# Antibody Fv variants against a bacterial ABM domain-containing protein

Target, a bacterial ABM domain-containing protein: MAIKVIVELKAEPGRRDELAKVLHELLDDLGPVLQQRGSLGSTVYEVVDDPDTLVEIADWESAAARDAVMSDPAAAEAMARVFELLAGPFRATVVQEA

Starting Fv, numbered sequentially along each chain: VH: QVQLQESGPGLVKPSETLSLTCTVSGFSMKDYLLHWVRQAPGKGLEWLGVIDYSEDTDYNTPFTSRLTISVDTSKNQFSLKLSSVTAADTAVYYCARTEKKDPFHWGQGTLVTVSS VL: EIVLTQSPDFQSVTPKEKVTITCRASQSVFGHLHWYQQKPDQSPKLLIKHANELTSGIPSRFSGSGSGTDFTLTINSLEAEDAATYYCQQYLDWPITFGQGTKLEIK

Co-folded model of the target and the binder:
Amino acid sequence: MAIKVIVELKAEPGRRDELAKVLHELLDDLGPVLQQRGSLGSTVYEVVDDPDTLVEIADWESAAARDAVMSDPAAAEAMARVFELLAGPFRATVVQEA
Amino acid sequence: QVQLQESGPGLVKPSETLSLTCTVSGFSMKDYLLHWVRQAPGKGLEWLGVIDYSEDTDYNTPFTSRLTISVDTSKNQFSLKLSSVTAADTAVYYCARTEKKDPFHWGQGTLVTVSS
Amino acid sequence: EIVLTQSPDFQSVTPKEKVTITCRASQSVFGHLHWYQQKPDQSPKLLIKHANELTSGIPSRFSGSGSGTDFTLTINSLEAEDAATYYCQQYLDWPITFGQGTKLEIK
């Protein structure tokens, strides 16, 4: 069953633009591989009233496909630059059509 | 040296509000995430919530209607209020800090008993 | 919310034996996992940070491994002072969650 994952990412103060750049580069670099592994694409948004926060909405063919990608050791390496710019844990909400 | 110390009443009556204060020293609260965690007797650790220097909070889902975390930078303190307590809220309460994703630096803990 | 399930809940162990404690996450936390030791009437004590980084001052008989969903704390050659309860904690996602704990006792 297809899902969306809504991820709220809070950057360190003043580093939202840097985080957005890193996210866009990562999504561009990994796009073809992620598509082959069940990603249906991602879009990154700025939170208008919060200068430190981005929201990524990622589409996946299934929760199992996402879990498999996220469990791959290569994912940890790829995400390292993102994690360095975060002010703390992020908030991920997995949703499906009602 | 970094210290976090919990203080407050050790006994709270059912239906009342549990209030605790954490007094910090050896660091600036504006650089850290400030947490409350509790542990019921004989049970595991339960994260309650966090506040940052901009007063943004995040509360564990079961506590969203009863929990308030606040900060007073002028006193080097942050606080917990848990309303409408029952015996299930009896626990050792810890304040703690983190920097980004670093591990907790824990306070000493204080036992709060909810009893008539 | 990310649920952490530890195994075993309890183990009675003989000194000098190797002990393995596991922590399984309900979804990937990458390497965003810490291990704590807690003795009665004490605050938790950090052992391993970021899945596999030994904390300064912790004996080298402790080690951590794993990534994604499956993590292991290993105590090589158990000492009597290692009798305690051990907790894993994930820090990838709000809310912060802990495993239910693993209590080790000395036979």
């Amino acid at each position: 069953m297809a899902i969306k994952v809504i991820v709220e990412l809070k950057a360190e103060p003043g580093r939202r633009d840097e985080l957005a750049k890193v996210l866009h580069e990562l999504l561009d670099d990994l796009g073809p591989v992620l598509q082959q592994r069940g990603s249906l694409g991602s879009t990154v948004y700025e939170v208008v009233d919060d200068p430190d926060t981005l929201v990524e909405i990622a589409d996946w063919e299934s929760a199992a496909a996402r879990d498999a990608v996220m469990s791959d050791p290569a994912a940890a390496e790829a995400m390292a630059r993102v994690f360095e710019l975060l002010a703390g844990p992020f908030r991920a909400t997995v949703v499906q059509e009602a | 040296q970094v210290q976090l110390q919990e203080s407050g009443p050790g006994l709270v009556k059912p239906s009342e509000t549990l209030s605790l204060t954490c007094t910090v020293s050896g660091f600036s609260m504006k650089d850290y995430l400030l947490h409350w965690v509790r542990q019921a007797p004989g049970k595991g650790l339960e994260w309650l919530g966090v506040i940052d220097y901009s007063e943004d909070t995040d509360y564990n889902t079961p506590f969203t209607s009863r929990l308030t975390i606040s900060v007073d930078t002028s006193k080097n303190q942050f606080s917990l209020k848990l309303s409408s307590v029952t015996a299930a809220d009896t626990a050792v309460y810890y304040c703690a800090r983190t920097e980004k994703k670093d591990p907790f630096h824990w306070g000493q803990g204080t036992l709060v008993t909810v009893s008539s | 919310e990310i649920v952490l399930t530890q195994s075993p809940d309890f183990q009675s162990v003989t000194p000098k034996e190797k002990v393995t404690i596991t922590c399984r996450a309900s979804q990937s936390v990458f390497g965003h996992l810490h291990w704590y030791q807690q003795k009665p009437d004490q605050s938790p004590k950090l052992l391993i940070k970021h899945a596999n980084e030994l904390t300064s001052g912790i004996p080298s008989r402790f080690s951590g491994s794993g990534s994604g969903t499956d993590f292991t704390l290993t105590i090589n050659s158990l000492e009597a002072e290692d009798a305690a309860t051990y907790y894993c904690q994930q820090y990838l996602d709000w809310p912060i969650t802990f495993g239910q704990g693993t209590k080790l006792e000395i036979k």

All structures and outcomes here come from computation, and none has been measured in an experiment.

## Light-chain F30N

Replacing Phe30 in CDR-L1 with asparagine brings a large predicted loss. In the starting design, the phenyl ring lies against target Met70, Ala75, Ala76, Met79 and Phe83, a nonpolar patch formed by helical residues. Asparagine is smaller and polar, so it probably covers less of this patch and finds little there to satisfy its amide. The variant cannot be placed reliably on the target, which leaves its contacts unknown. Light-chain Phe30 stays.

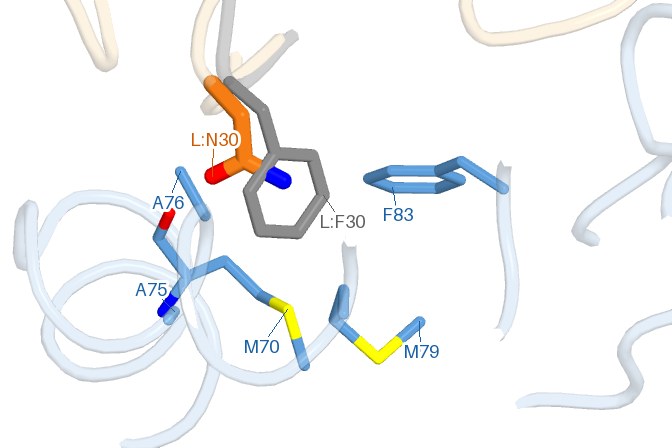
Light-chain F30N laid onto the earlier design's pose, with the old side chain in gray, the new one in orange, and target Met70, Ala75, Ala76, Met79 and Phe83 in blue. These views use one predicted model apiece and draw its polar contacts as dashes; only those that persist from model to model count as bonds in the text.

## Light-chain L92Y

With tyrosine in place of Leu92 in CDR-L3, the variant comes out far behind the starting design in the prediction. The leucine side chain rests against target Phe83 and Phe90, while its backbone hydrogen bonds to the backbone of Phe90. No dependable binding geometry emerges for the tyrosine variant. A plausible explanation is that the longer, rigid side chain crowds the target's rings and pushes the backbones out of alignment. The leucine is retained.

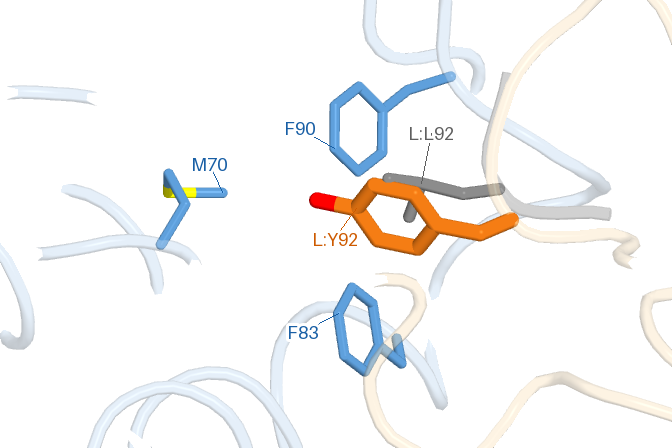
Light-chain L92Y with target Met70, Phe83 and Phe90.

## Heavy-chain S54A + D56I

Changing Ser54 to alanine and Asp56 to isoleucine, both in CDR-H2, makes the modelled interaction weaker than that of the starting design. The serine only grazes target Lys10, whereas the aspartate forms a salt bridge with it. Isoleucine cannot replace that charge pairing, which makes D56I the likelier cause. The edits come together, however, and the variant's position on the target is uncertain, so this comparison cannot separate them. Neither is carried forward.

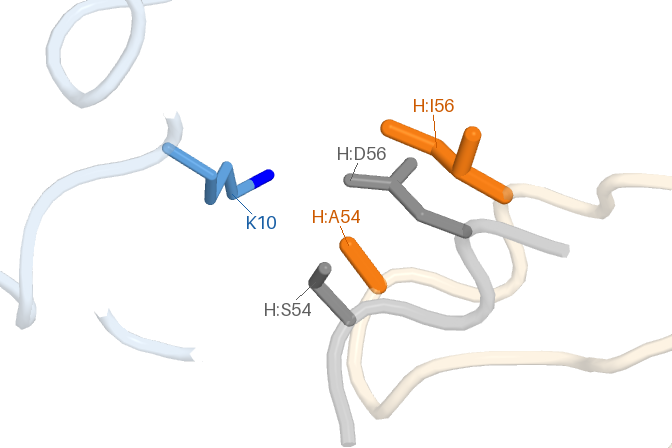
Heavy-chain S54A + D56I with target Lys10.

## Heavy-chain S54G

A lone edit of Ser54 to glycine leaves the prediction about level with the starting design. The serine's marginal contact with target Lys10 disappears, and glycine makes no consistent contact in its place. The side chain thus seems dispensable in this design. That adds to the suspicion on D56I in the previous variant, although alanine and glycine need not behave alike in a loop. The starting design remains the best design so far.

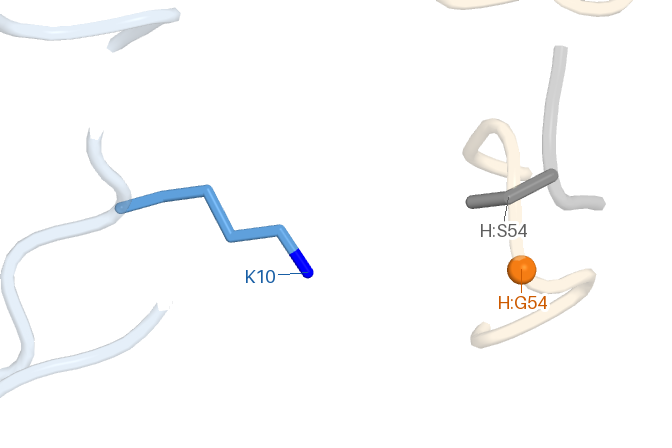
Heavy-chain S54G with target Lys10.

## Light-chain F30W + W94H

This variant puts tryptophan at position 30 in CDR-L1 and histidine at position 94 in CDR-L3, and the modelled interaction gets much weaker. Before the edits, light-chain Phe30 covers the target's nonpolar helical patch. Light-chain Trp94 lies against target Pro89, hydrogen bonds to that residue's backbone, and also pairs backbone to backbone with target Phe90.

The variant yields no trustworthy complex. Tryptophan may be too bulky for the space that phenylalanine fills, and histidine offers the proline a smaller, more polar ring. Either edit or both could be responsible, and both are dropped.

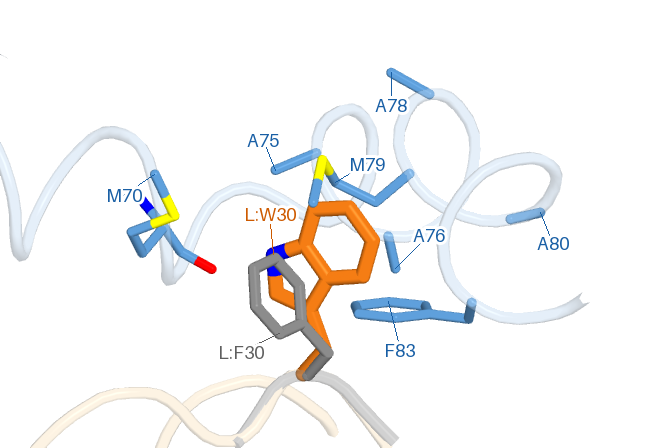
Light-chain F30W laid onto the earlier design's pose, with target Met70, Ala75, Ala76, Ala78, Met79, Ala80 and Phe83.

## Heavy-chain Y53F

Exchanging Tyr53 in CDR-H2 for phenylalanine makes no appreciable difference to the prediction. Both rings sit against target Pro13. The edit removes only the hydroxyl group, which suggests that this contact relies on the carbon surface of the side chain. The starting design, with its tyrosine, is kept.

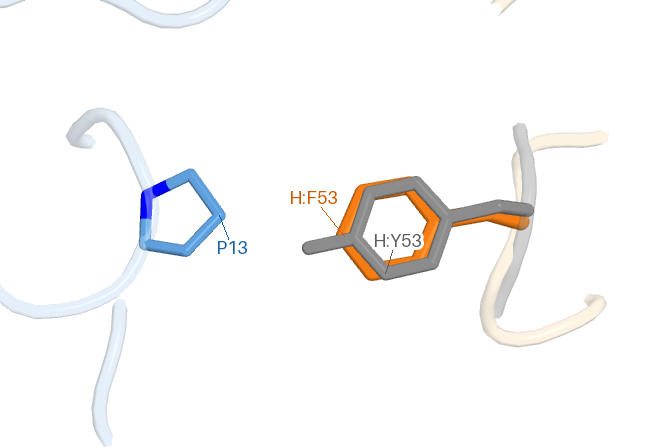
Heavy-chain Y53F with target Pro13.

## Heavy-chain D58T

Threonine in place of Asp58 in CDR-H2 gives a predicted gain over the starting design. The aspartate forms a salt bridge with target Arg91, while the threonine hydrogen bonds to the same arginine and also fits closely against it.

A salt bridge is not automatically the best way to meet a charged residue, because a carboxylate pays heavily for the water it sheds on binding. Threonine may do better by keeping a polar contact at lower cost while adding some nonpolar surface. This variant becomes the best design so far.

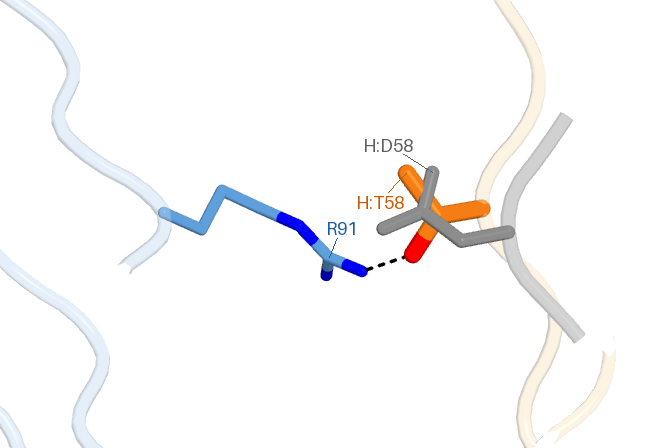
Heavy-chain D58T with target Arg91.

## Heavy-chain K100Q + light-chain S28Y

Glutamine at heavy-chain position 100 in CDR-H3, together with tyrosine at light-chain position 28 in CDR-L1, falls far behind the best design so far in the prediction. Heavy-chain Lys100 lies alongside target Glu12, forms a salt bridge with it, and hydrogen bonds to the backbone of target Glu84. Light-chain Ser28 hydrogen bonds to the backbone of target Met70 and touches target Ser71.

Glutamine removes the charge needed for the salt bridge, and tyrosine may not fit where a small serine approaches the target backbone. With no reliable structure for the variant, the loss cannot be assigned to either edit. Neither is kept.

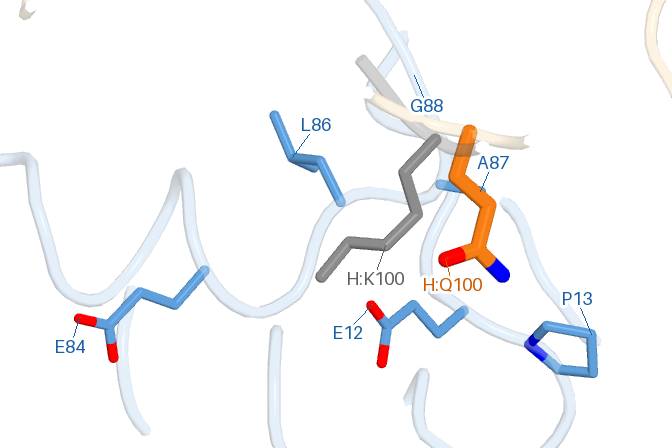
Heavy-chain K100Q with target Glu12, Pro13, Glu84, Leu86, Ala87 and Gly88.

## Light-chain D93Q

When Asp93 in CDR-L3 becomes glutamine, the modelled interaction gets much stronger. Both residues lie against target Phe90, so the contacts alone do not explain the gain. One possibility is that a neutral amide on a longer side chain is easier to bury beside an aromatic ring than a carboxylate. The position also falls between light-chain Leu92 and Trp94, whose backbones bond to target Phe90, so a subtle effect on loop shape could matter. The edit joins heavy-chain D58T in the best design so far.

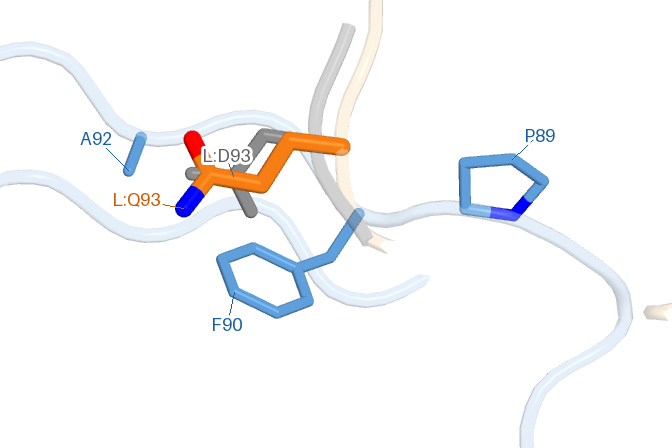
Light-chain D93Q with target Pro89, Phe90 and Ala92.

## Heavy-chain K101Q + light-chain Y91N

The variant with glutamine for heavy-chain Lys101 in CDR-H3 and asparagine for light-chain Tyr91 in CDR-L3 comes out ahead in the prediction. The lysine only brushes target Glu84, whereas the glutamine settles against target Gly88 and Pro89. At light-chain position 91, the old and new residues both make only faint contact with target Pro89. Elsewhere, light-chain Phe30 regains a contact with target Met79 that it has in the starting design.

A neutral side chain may suit this uncharged stretch of target loop better than lysine, and removing the bulky tyrosine may let nearby residues settle. Neither edit is tested alone, so the gain belongs to the pair. Both are carried forward.

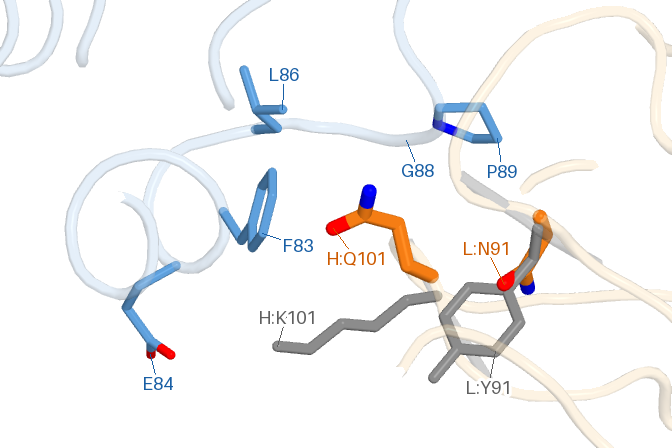
Heavy-chain K101Q + light-chain Y91N with target Phe83, Glu84, Leu86, Gly88 and Pro89.

## Heavy-chain E99H

Histidine in place of Glu99 in CDR-H3 produces neither a clear predicted gain nor a loss against the best design so far. Neither residue is in sustained contact with the target, which probably explains why a change of both charge and shape has so little effect. The glutamate stays.

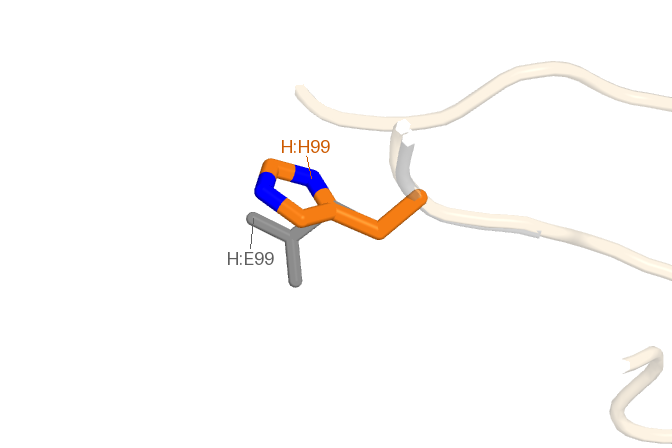
Heavy-chain E99H, with no target residue near enough to be drawn.

## Light-chain N91S

Shortening Asn91 in CDR-L3 to serine leaves the modelled interaction essentially unchanged. Like asparagine, serine only skims target Pro89. Heavy-chain Gln101 meanwhile trades its close fit against target Gly88 and Pro89 for a hydrogen bond to the Gly88 backbone. The two arrangements appear to be worth about the same, and the best design so far keeps the asparagine.

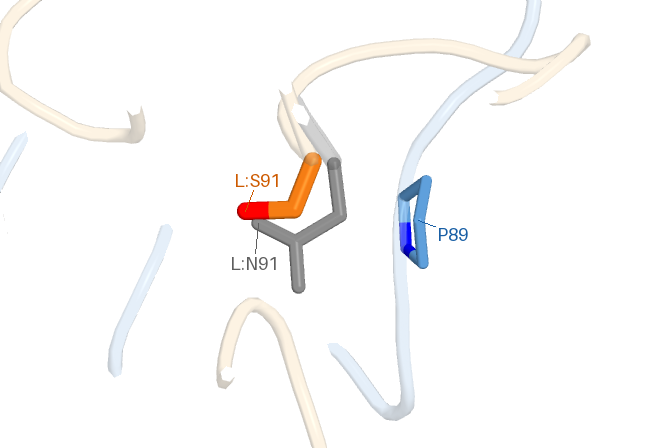
Light-chain N91S with target Pro89.

## Heavy-chain Y53R + light-chain N91T

Arginine at heavy-chain position 53 and threonine at light-chain position 91 roughly tie with the best design so far in the prediction. In that design, heavy-chain Tyr53 touches target Pro13 and Ala87, and the arginine keeps only the proline contact. The threonine stays at the fringe of target Pro89.

Several other contacts shift. Heavy-chain Gln101 gains a hydrogen bond to the backbone of target Gly88 but loses contact with Pro89, and heavy-chain Ser54 loses a hydrogen bond that it makes to target Lys10 in the best design so far. Light-chain Ser28 and Ile96 come to rest against target Met70 and Pro89, respectively. These changes may cancel, or each may count for little. Neither edit is adopted.

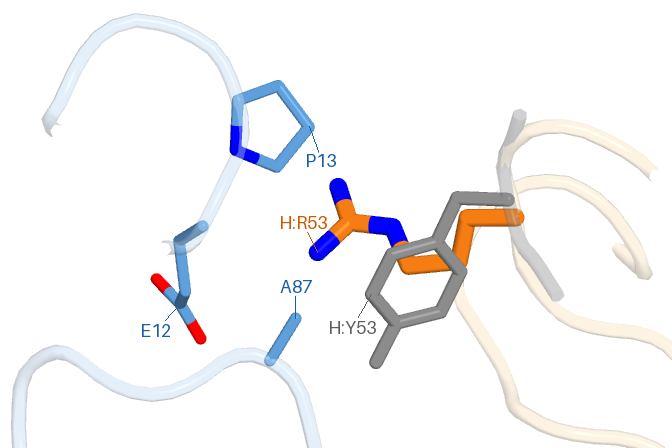
Heavy-chain Y53R with target Glu12, Pro13 and Ala87.

## Heavy-chain Y53I

With isoleucine replacing Tyr53 in CDR-H2, the prediction holds about steady. Isoleucine reaches target Pro13 but not Ala87. Heavy-chain Ser54 again loses its hydrogen bond to target Lys10, and light-chain Ser28 again closes up against target Met70. Phenylalanine, arginine and isoleucine all preserve the proline contact, so it seems to need some hydrocarbon surface but no particular shape. The tyrosine remains.

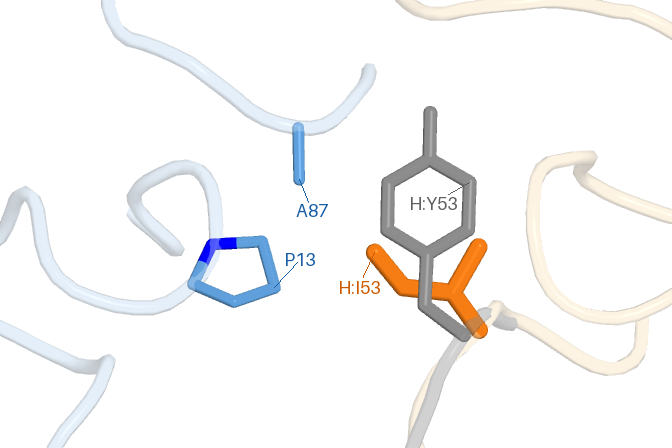
Heavy-chain Y53I with target Pro13 and Ala87.

## Light-chain Q27S

The edit of Gln27 in CDR-L1 to serine comes out about even with the best design so far in the prediction. Glutamine makes a glancing contact with target Arg66, and the shorter serine has no lasting contact at all. Light-chain Ser28 gains close contact with target Met70, while heavy-chain Gln101 loses it with target Pro89. The edited position appears to be peripheral, and the edit is not carried forward.

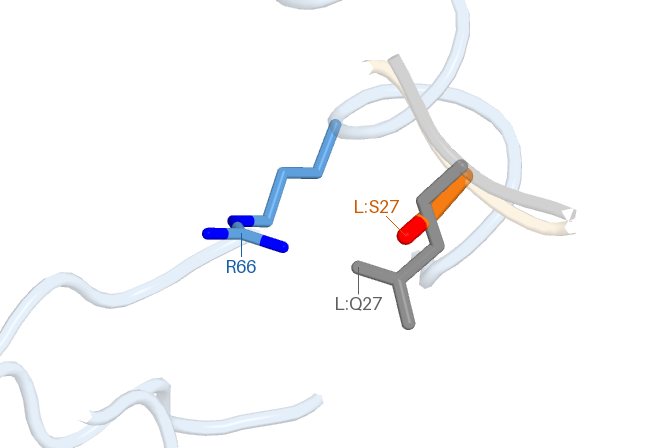
Light-chain Q27S with target Arg66.

## Heavy-chain D58T + K101Q with light-chain Y91N + D93Q

The best design overall carries these four edits: VH: QVQLQESGPGLVKPSETLSLTCTVSGFSMKDYLLHWVRQAPGKGLEWLGVIDYSEDTTYNTPFTSRLTISVDTSKNQFSLKLSSVTAADTAVYYCARTEKQDPFHWGQGTLVTVSS VL: EIVLTQSPDFQSVTPKEKVTITCRASQSVFGHLHWYQQKPDQSPKLLIKHANELTSGIPSRFSGSGSGTDFTLTINSLEAEDAATYYCQQNLQWPITFGQGTKLEIK

It comes out far ahead of the starting design in the prediction, and its interface is modelled with confidence.

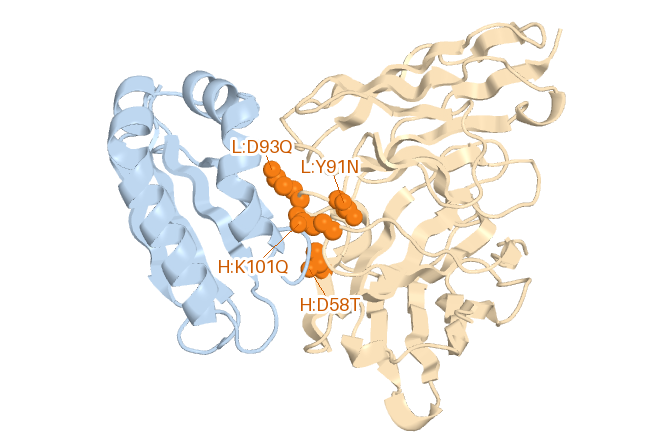
The whole final complex, with the target in pale blue, the binder in pale orange, and the side chains that differ from the start as orange spheres.

## What the predictions favor against this target

The predictions favor a closely fitted nonpolar core on the light chain. Its Phe30 covers the helical patch around target Met79 and Phe83, and its Leu92 meets target Phe83 and Phe90. Light-chain Trp94 lies against target Pro89 and Phe90 and, like Leu92, bonds to the Phe90 backbone. Between them, at position 93, neutral glutamine is strongly preferred to aspartate.

Around this core, the favored design pairs heavy-chain Asp52 and Asp56 with target Lys10, although Asp56 also sits near the like-charged target Asp50. Heavy-chain Lys100 pairs with target Glu12, and the small light-chain Ser28 bonds to the backbone of target Met70. None of these residues is tested alone. Charge is not favored everywhere: threonine at heavy-chain position 58 does better than aspartate opposite target Arg91, and heavy-chain Gln101 helps in combination with light-chain Asn91.

Heavy-chain positions 53 and 99 and light-chain position 27 accept the edits tried without a predicted gain, as do heavy-chain position 54 with glycine and light-chain position 91 with other small polar residues. The predictions argue most directly against a small polar residue such as asparagine at light-chain position 30 and a bulky ring such as tyrosine at light-chain position 92. They also disfavor the paired edits that remove heavy-chain Asp56, replace heavy-chain Lys100 while enlarging light-chain Ser28, or resize the rings at light-chain positions 30 and 94.